What an ankyrin repeat surface asks of a small helical binder

What does a binder meet when it settles on this protein? The target is an ankyrin repeat domain-containing protein from an unclassified Pseudoalteromonas. The surface covered here is built from helices and the loops between them, and it mixes greasy patches, aromatic rings and charges of both signs. The binder is an 82-residue minibinder. Every structure below is a computed model, and every verdict on binding is a prediction resting on a score of that modeled interface, not a measurement.

Target sequence: MFEFSNRDVVKAINKGNAIFLERCFLNGLSFENTTETEQWNLLHQATIFIGKIADEQLIKLLLSKGVNVNAVDVYGNAPIHYAIRNNDFTTVKLFAQAGANLDIYNNEGINPLHQSLLLIPESVDLISFLVKSGAYISESAFALSNAMGNKNVIDILEGRA
Starting binder sequence: MDEIEEKAIELIEMDLDDGDDEEDLRELERIERKLEEILEEVRKEKKGATSEKEKYFLMAEEDQIKFLIRVVRKYKRFLREN

Where do the two chains meet? The target offers Ile48, Phe49 and Ile50 in a loop, with Tyr82 and Arg85 on a helix nearby. To one side lie Leu118, Ile120, Leu144 and Met148, with the acidic Glu108 close by. To the other lie Arg7, Val10, Lys11 and the acidic loop residues Glu36 and Glu38. The binder's third helix does most of the work in the starting model: its Phe57, Ala60, Asp63, Lys66, Phe67, Lys74 and Arg77 all touch the target. The first helix adds Ile9 and Ile12, near the target's Ile50.

What happens when two side chains change while keeping their character, Ile9→Leu on the first helix and Asp63→Glu on the third? The pair is inferior by the score, and the starting design remains the current lead. Leu9 still rests against the target's Ile50. Asp63 had a salt bridge with the target's Arg85, a hydrogen bond to Gln115 and contact with Leu118; Glu63 loses all three and stays near Glu108, a like charge. The longer acid probably fits this spot less well, though the trial does not separate the two substitutions.

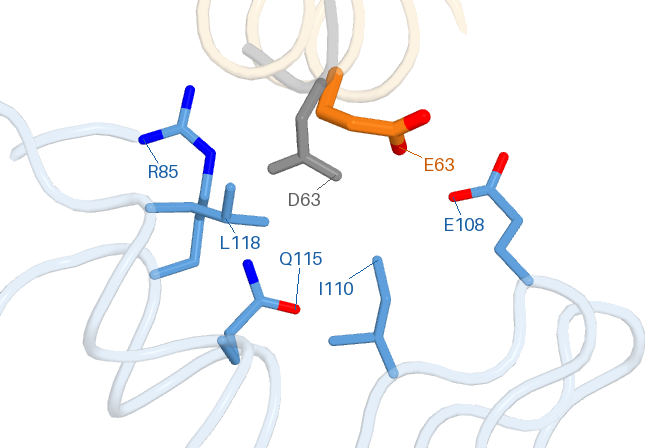
Asp63→Glu, old side chain in gray and new one in orange, with the target's Arg85, Glu108, Ile110, Gln115 and Leu118 in blue. The close-ups each come from a single predicted structure, whose polar contacts are dashed; the text follows the consensus of the predictions, so the two can differ.

Can a charge replace an aromatic ring in the middle of the third helix? Take Phe67→Asp with Tyr75→Gln. Together they are predicted to bind more weakly, and the lead stands. Phe67 lay against the target's Ile48, Phe49, Tyr82 and Arg85; Asp67 keeps only Arg85, now through a salt bridge. The binder's Tyr75 had a hydrogen bond to the target's Asn14, and Gln75 has no lasting contact. One likely reason is that a small charged group cannot replace the ring's greasy contacts.

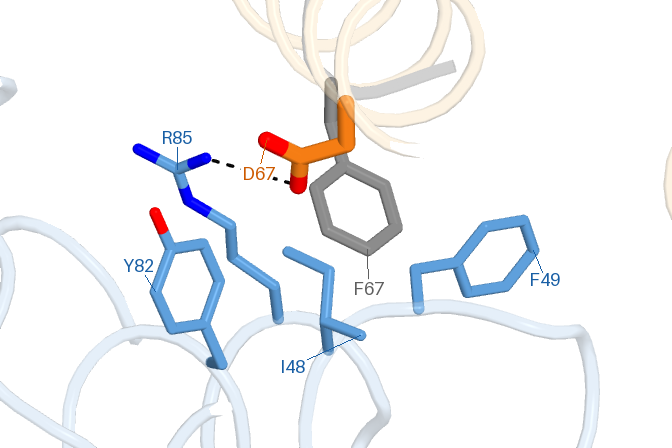
Phe67→Asp beside the target's Ile48, Phe49, Tyr82 and Arg85.

What if a charge goes where the binder has a tiny side chain? The substitutions are Ala60→Asp and Arg77→Tyr, both on the third helix. The pair is computed to be strongly unfavorable and is dropped. Ala60 touched the target's Leu118 and Ile120, while Arg77 touched Thr37 and had a salt bridge with Glu38. The model finds no dependable placement for the variant, so there are no new contacts to read. A charge facing two greasy residues is a plausible cause, but the loss of Arg77 may matter too.

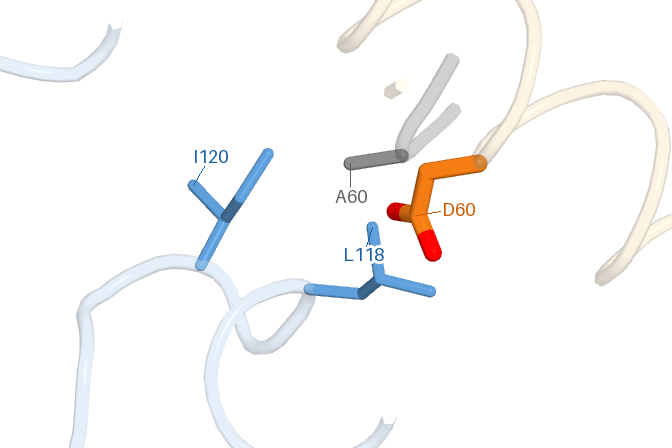
Ala60→Asp beside the target's Leu118 and Ile120.

How much does a slight trim matter? Consider Ile9→Val on the first helix and Leu79→Val near the end of the third. The pair is predicted to be tolerated, with the score nearly unchanged, and the lead stays as it was. Val9 still rests on the target's Ile50. Leu79 only grazed the target's Arg7, and Val79 loses even that. The new side chains are still greasy and only a little smaller, which fits so small an effect.

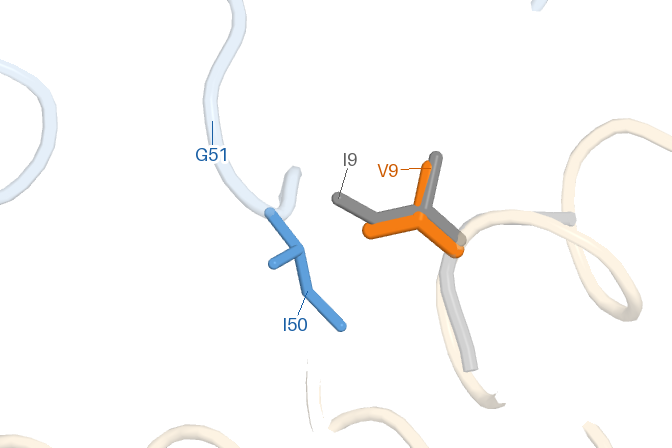
Ile9→Val beside the target's Ile50 and Gly51.

Would longer side chains reach more of the target? Here Leu16→Arg, in a loop, comes with Ala60→Met. The pair is predicted to be severely damaging, and it is not carried forward. Leu16 lightly touched the target's Arg7 and Lys11, and Ala60 sat against Leu118 and Ile120. No trustworthy pose emerges for the variant. Arg16 would bring a positive charge toward two others, a reasonable suspect, but the larger Met60 cannot be ruled out.

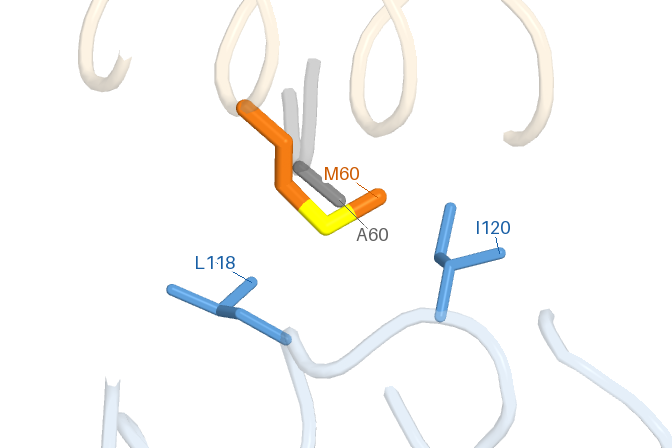
Ala60→Met beside the target's Leu118 and Ile120.

If a charge does poorly at position 67, does a greasy side chain without a ring do better? Phe67→Leu is tried with Asn82→Ser, in the loop at the binder's end. By the score the pair is inferior to the current lead, which stays. Leu67 keeps the target's Tyr82 and Arg85 but loses Ile48 and Phe49. Ser82 still grazes Arg7 but no longer Asn6. Leu is smaller than Phe, which may explain the lost reach.

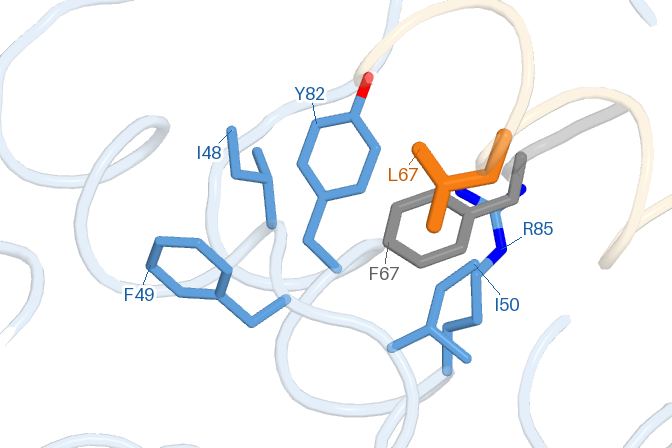
Phe67→Leu beside the target's Ile48, Phe49, Ile50, Tyr82 and Arg85.

What do two large aromatic side chains do at the start of the third helix? The substitutions are Glu52→Trp and Lys53→Phe. The pair is predicted to bind far more weakly, and the lead is unchanged. Both original residues made only light contact, Glu52 with the target's Ala147 and Lys53 with Ala147 and Met148. The variant has no reliable modeled pose. Crowding by the added bulk is possible, but nothing in the contacts can confirm it.

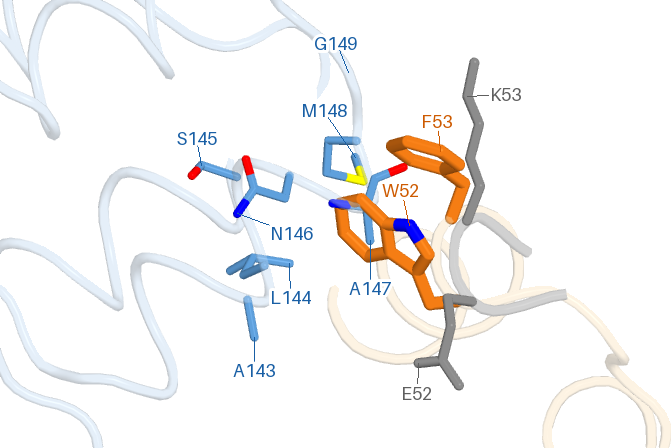
Lys53→Phe and Glu52→Trp, laid onto the earlier design's pose, near the target's Ala143, Leu144, Ser145, Asn146, Ala147, Met148 and Gly149.

Now make two neighbors smaller near the far end of the third helix: Arg77→Thr and Phe78→Ala. What follows? The pair is superior by the score and becomes the current lead. Thr77 swaps the salt bridge with the target's Glu38 for a hydrogen bond and touches Thr35. Ala78 keeps Val10 but gives up Arg7. Elsewhere, the binder's Leu16 now reaches Arg7, Met59 reaches Leu144, and the Tyr56 side chain hydrogen-bonds to the backbone of Leu117. Less bulk at 77 and 78 may let the binder sit better, but the trial does not show which substitution helps.

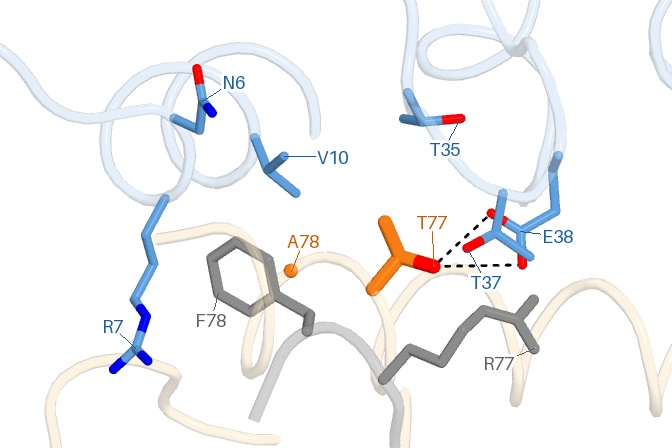
Phe78→Ala and Arg77→Thr beside the target's Asn6, Arg7, Val10, Thr35, Thr37 and Glu38.

Does the new lead need its charges in the middle of the third helix? Asp63→Gly and Lys66→Met remove two. The result is computed to be highly unfavorable, so both charges stay. Asp63 had a salt bridge with the target's Arg85, a hydrogen bond to Gln115 and contact with Leu118; Lys66 had a salt bridge with Glu108. The model gives no firm placement without them. Losing both charge pairings is the simplest explanation, though their shares are unknown.

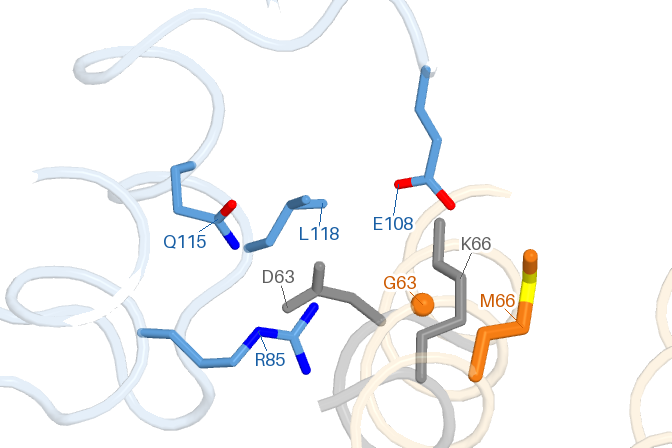
Asp63→Gly and Lys66→Met beside the target's Arg85, Glu108, Gln115 and Leu118.

Can a greasy residue become acidic while a basic one becomes aromatic? The pair is Met59→Glu and Arg70→Tyr. It is predicted to be neutral, close to level with the lead, and is not adopted. Glu59 trades the target's Leu144 for a hydrogen bond to His114 and contact with Leu118. Tyr70 touches the same target residues as Arg70 did: Trp40, Tyr75 and Tyr82. New contacts roughly replace old ones, in keeping with the flat score.

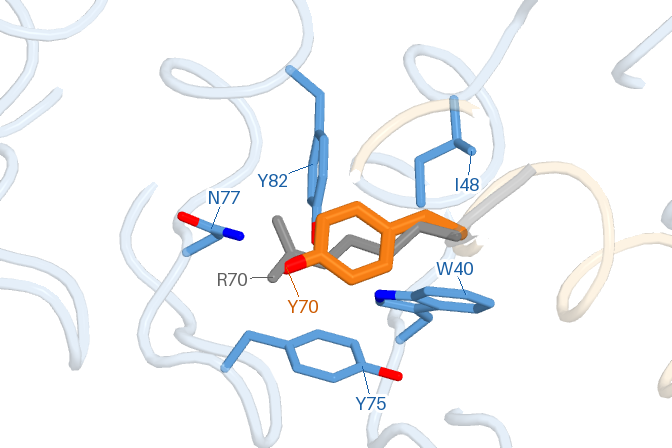
Arg70→Tyr beside the target's Trp40, Ile48, Tyr75, Asn77 and Tyr82.

What if the first helix turns more polar at Ile12→Thr, while Gln64→Arg adds a positive charge to the third? The pair is predicted to be advantageous, and it joins the current lead. Yet Thr12 only grazes the target's Ile50, where Ile12 made fuller contact, and Arg64 lies against Arg85, a like charge. Elsewhere the binder's Asp15 gains a salt bridge with Lys11, and Leu16 reaches Val10. The contacts at the two changed positions do not explain the gain.

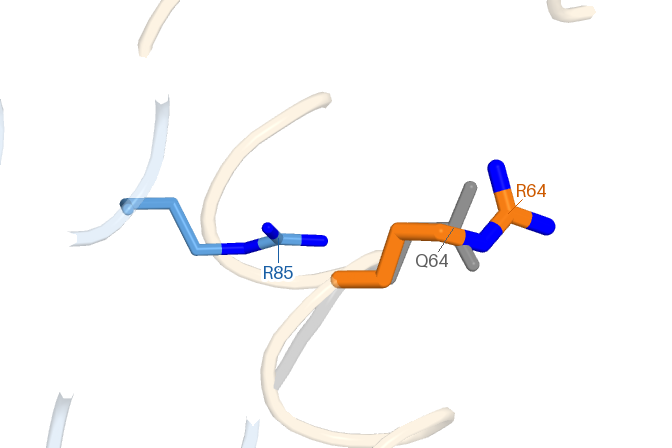
Gln64→Arg beside the target's Arg85.

Position 67 again: how does an acid longer than Asp fare? Phe67→Glu comes with Lys76→Leu. The score hardly moves, so the pair is predicted to be tolerated, and the lead is kept. Glu67 touches only Arg85, giving up the target's Phe49, Tyr82 and Asn86. Neither Lys76 nor Leu76 has a lasting contact. Opposite charges at Glu67 and Arg85 may offset part of what the ring gave.

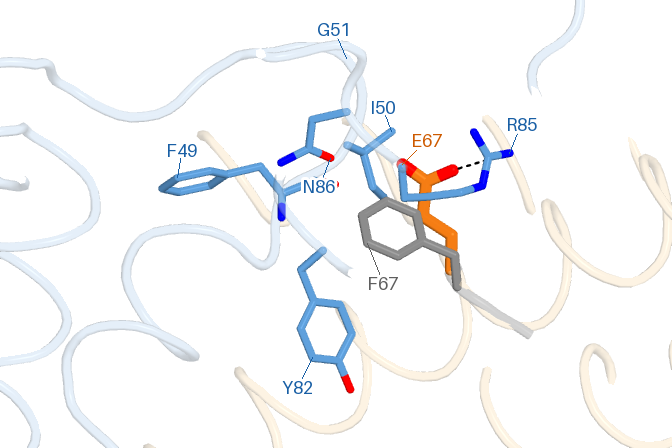
Phe67→Glu beside the target's Phe49, Ile50, Gly51, Tyr82, Arg85 and Asn86.

Does a pair of substitutions behave the same way on a changed background? Met59→Glu and Arg70→Tyr return, now alongside Thr12 and Arg64. This time they are predicted to be badly damaging, and the lead stands. Met59 had touched the target's Leu144, and Arg70 had touched Trp40, Tyr75 and Tyr82. No settled pose appears, and the contacts do not say why the same pair was nearly neutral before. The lesson is caution: a verdict belongs to the background it was computed on.

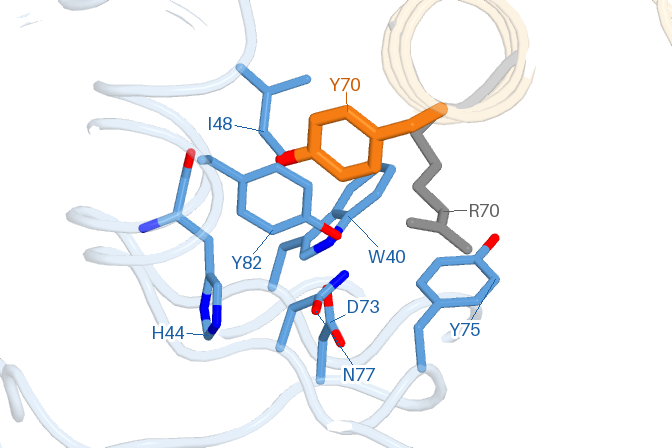
Arg70→Tyr, laid onto the earlier design's pose, near the target's Trp40, His44, Ile48, Asp73, Tyr75, Asn77 and Tyr82.

What if two positive charges on the third helix turn negative, by Arg64→Glu and Lys66→Glu? The pair is inferior by a wide margin, and the lead keeps both positive residues. Glu64 only skims the target's Arg85. Glu66 sits near Glu108, a like charge, where Lys66 had a salt bridge. That reversal is a likely cause. Contacts also vanish elsewhere, including Ile9 with Ile50 and Asp15 with Lys11.

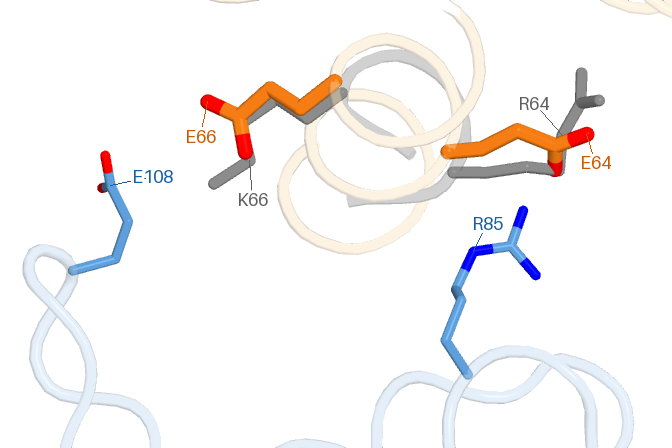
Lys66→Glu and Arg64→Glu beside the target's Arg85 and Glu108.

Does Leu at position 67 fare differently with another partner? Phe67→Leu is now joined by Arg73→Phe. The pair is computed to be deeply unfavorable and goes no further. Phe67 had touched the target's Phe49, Tyr82, Arg85 and Asn86, and Arg73 had a hydrogen bond to the target's Tyr75. The variant's placement is too uncertain to interpret. A Phe side chain cannot make that hydrogen bond, which may contribute alongside the smaller residue at 67.

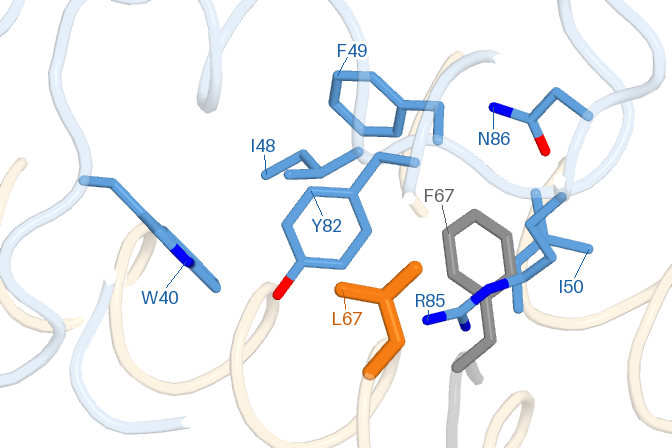
Phe67→Leu beside the target's Trp40, Ile48, Phe49, Ile50, Tyr82, Arg85 and Asn86.

And a polar side chain without charge at 67? Phe67→Gln is paired with Met59→Glu. The two are predicted to bind about as tightly as the current lead, which is retained. The Gln67 side chain hydrogen-bonds to the backbone of the target's Phe49 and touches Ile50, Tyr82 and Arg85. Glu59 gives up Leu144, hydrogen-bonds to His114 and touches Leu118. The new hydrogen bonds may make up for the lost greasy contact.

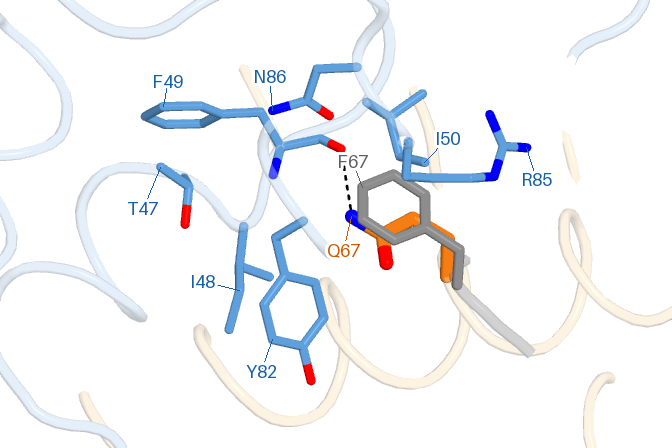
Phe67→Gln beside the target's Thr47, Ile48, Phe49, Ile50, Tyr82, Arg85 and Asn86.

So which design is best? It is the starting one with Ile12→Thr, Gln64→Arg, Arg77→Thr and Phe78→Ala, and it is predicted to bind much more tightly than the start.

Final binder sequence: MDEIEEKAIELTEMDLDDGDDEEDLRELERIERKLEEILEEVRKEKKGATSEKEKYFLMAEEDRIKFLIRVVRKYKTALREN

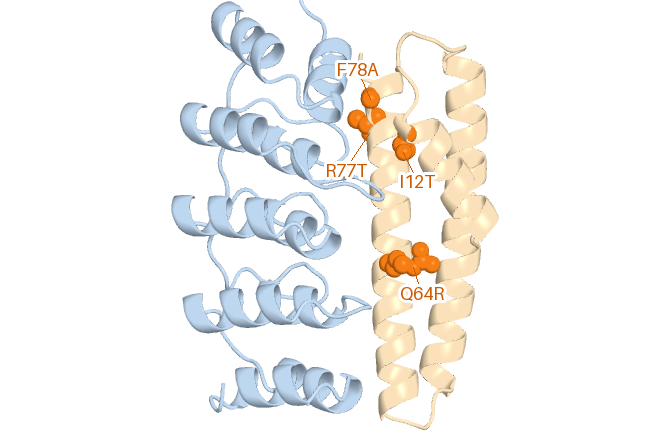
The whole final complex, target in pale blue and binder in pale orange, with the side chains that differ from the start as orange spheres.

What, then, does this target want from a binder? The predictions favor a third helix that carries most of the interface. At 63 they favor Asp, facing the target's Arg85 and Gln115; Glu and Gly both did worse, each in a pair. At 66 they favor a positive charge facing Glu108; pairs that put Met or Glu there fell far behind. At 60 they favor small, greasy Ala against Leu118 and Ile120, since pairs with Asp or Met there also did far worse.

Where is there more freedom? At 67, Phe was never beaten: pairs with Asp or Leu lost ground, while pairs with Glu or Gln came out about level. A ring suits the spot without being strictly required. At 9, greasy contact with Ile50 survives a change to Val at little cost. At 59 and 70, Glu and Tyr were tolerated together on one background and not on another. At 77 and 78, Thr and Ala are favored as a pair, as are Thr12 and Arg64, with no telling which partner matters more.

What is best avoided? The predictions speak against a negative charge facing Glu108, a charged or larger side chain at 60, and the bulky aromatic pair at 52 and 53. They also advise caution about adding positive charge at 16, near Arg7 and Lys11. Because every trial changed two residues at once, each of these lessons would be firmer if its substitution were tested alone.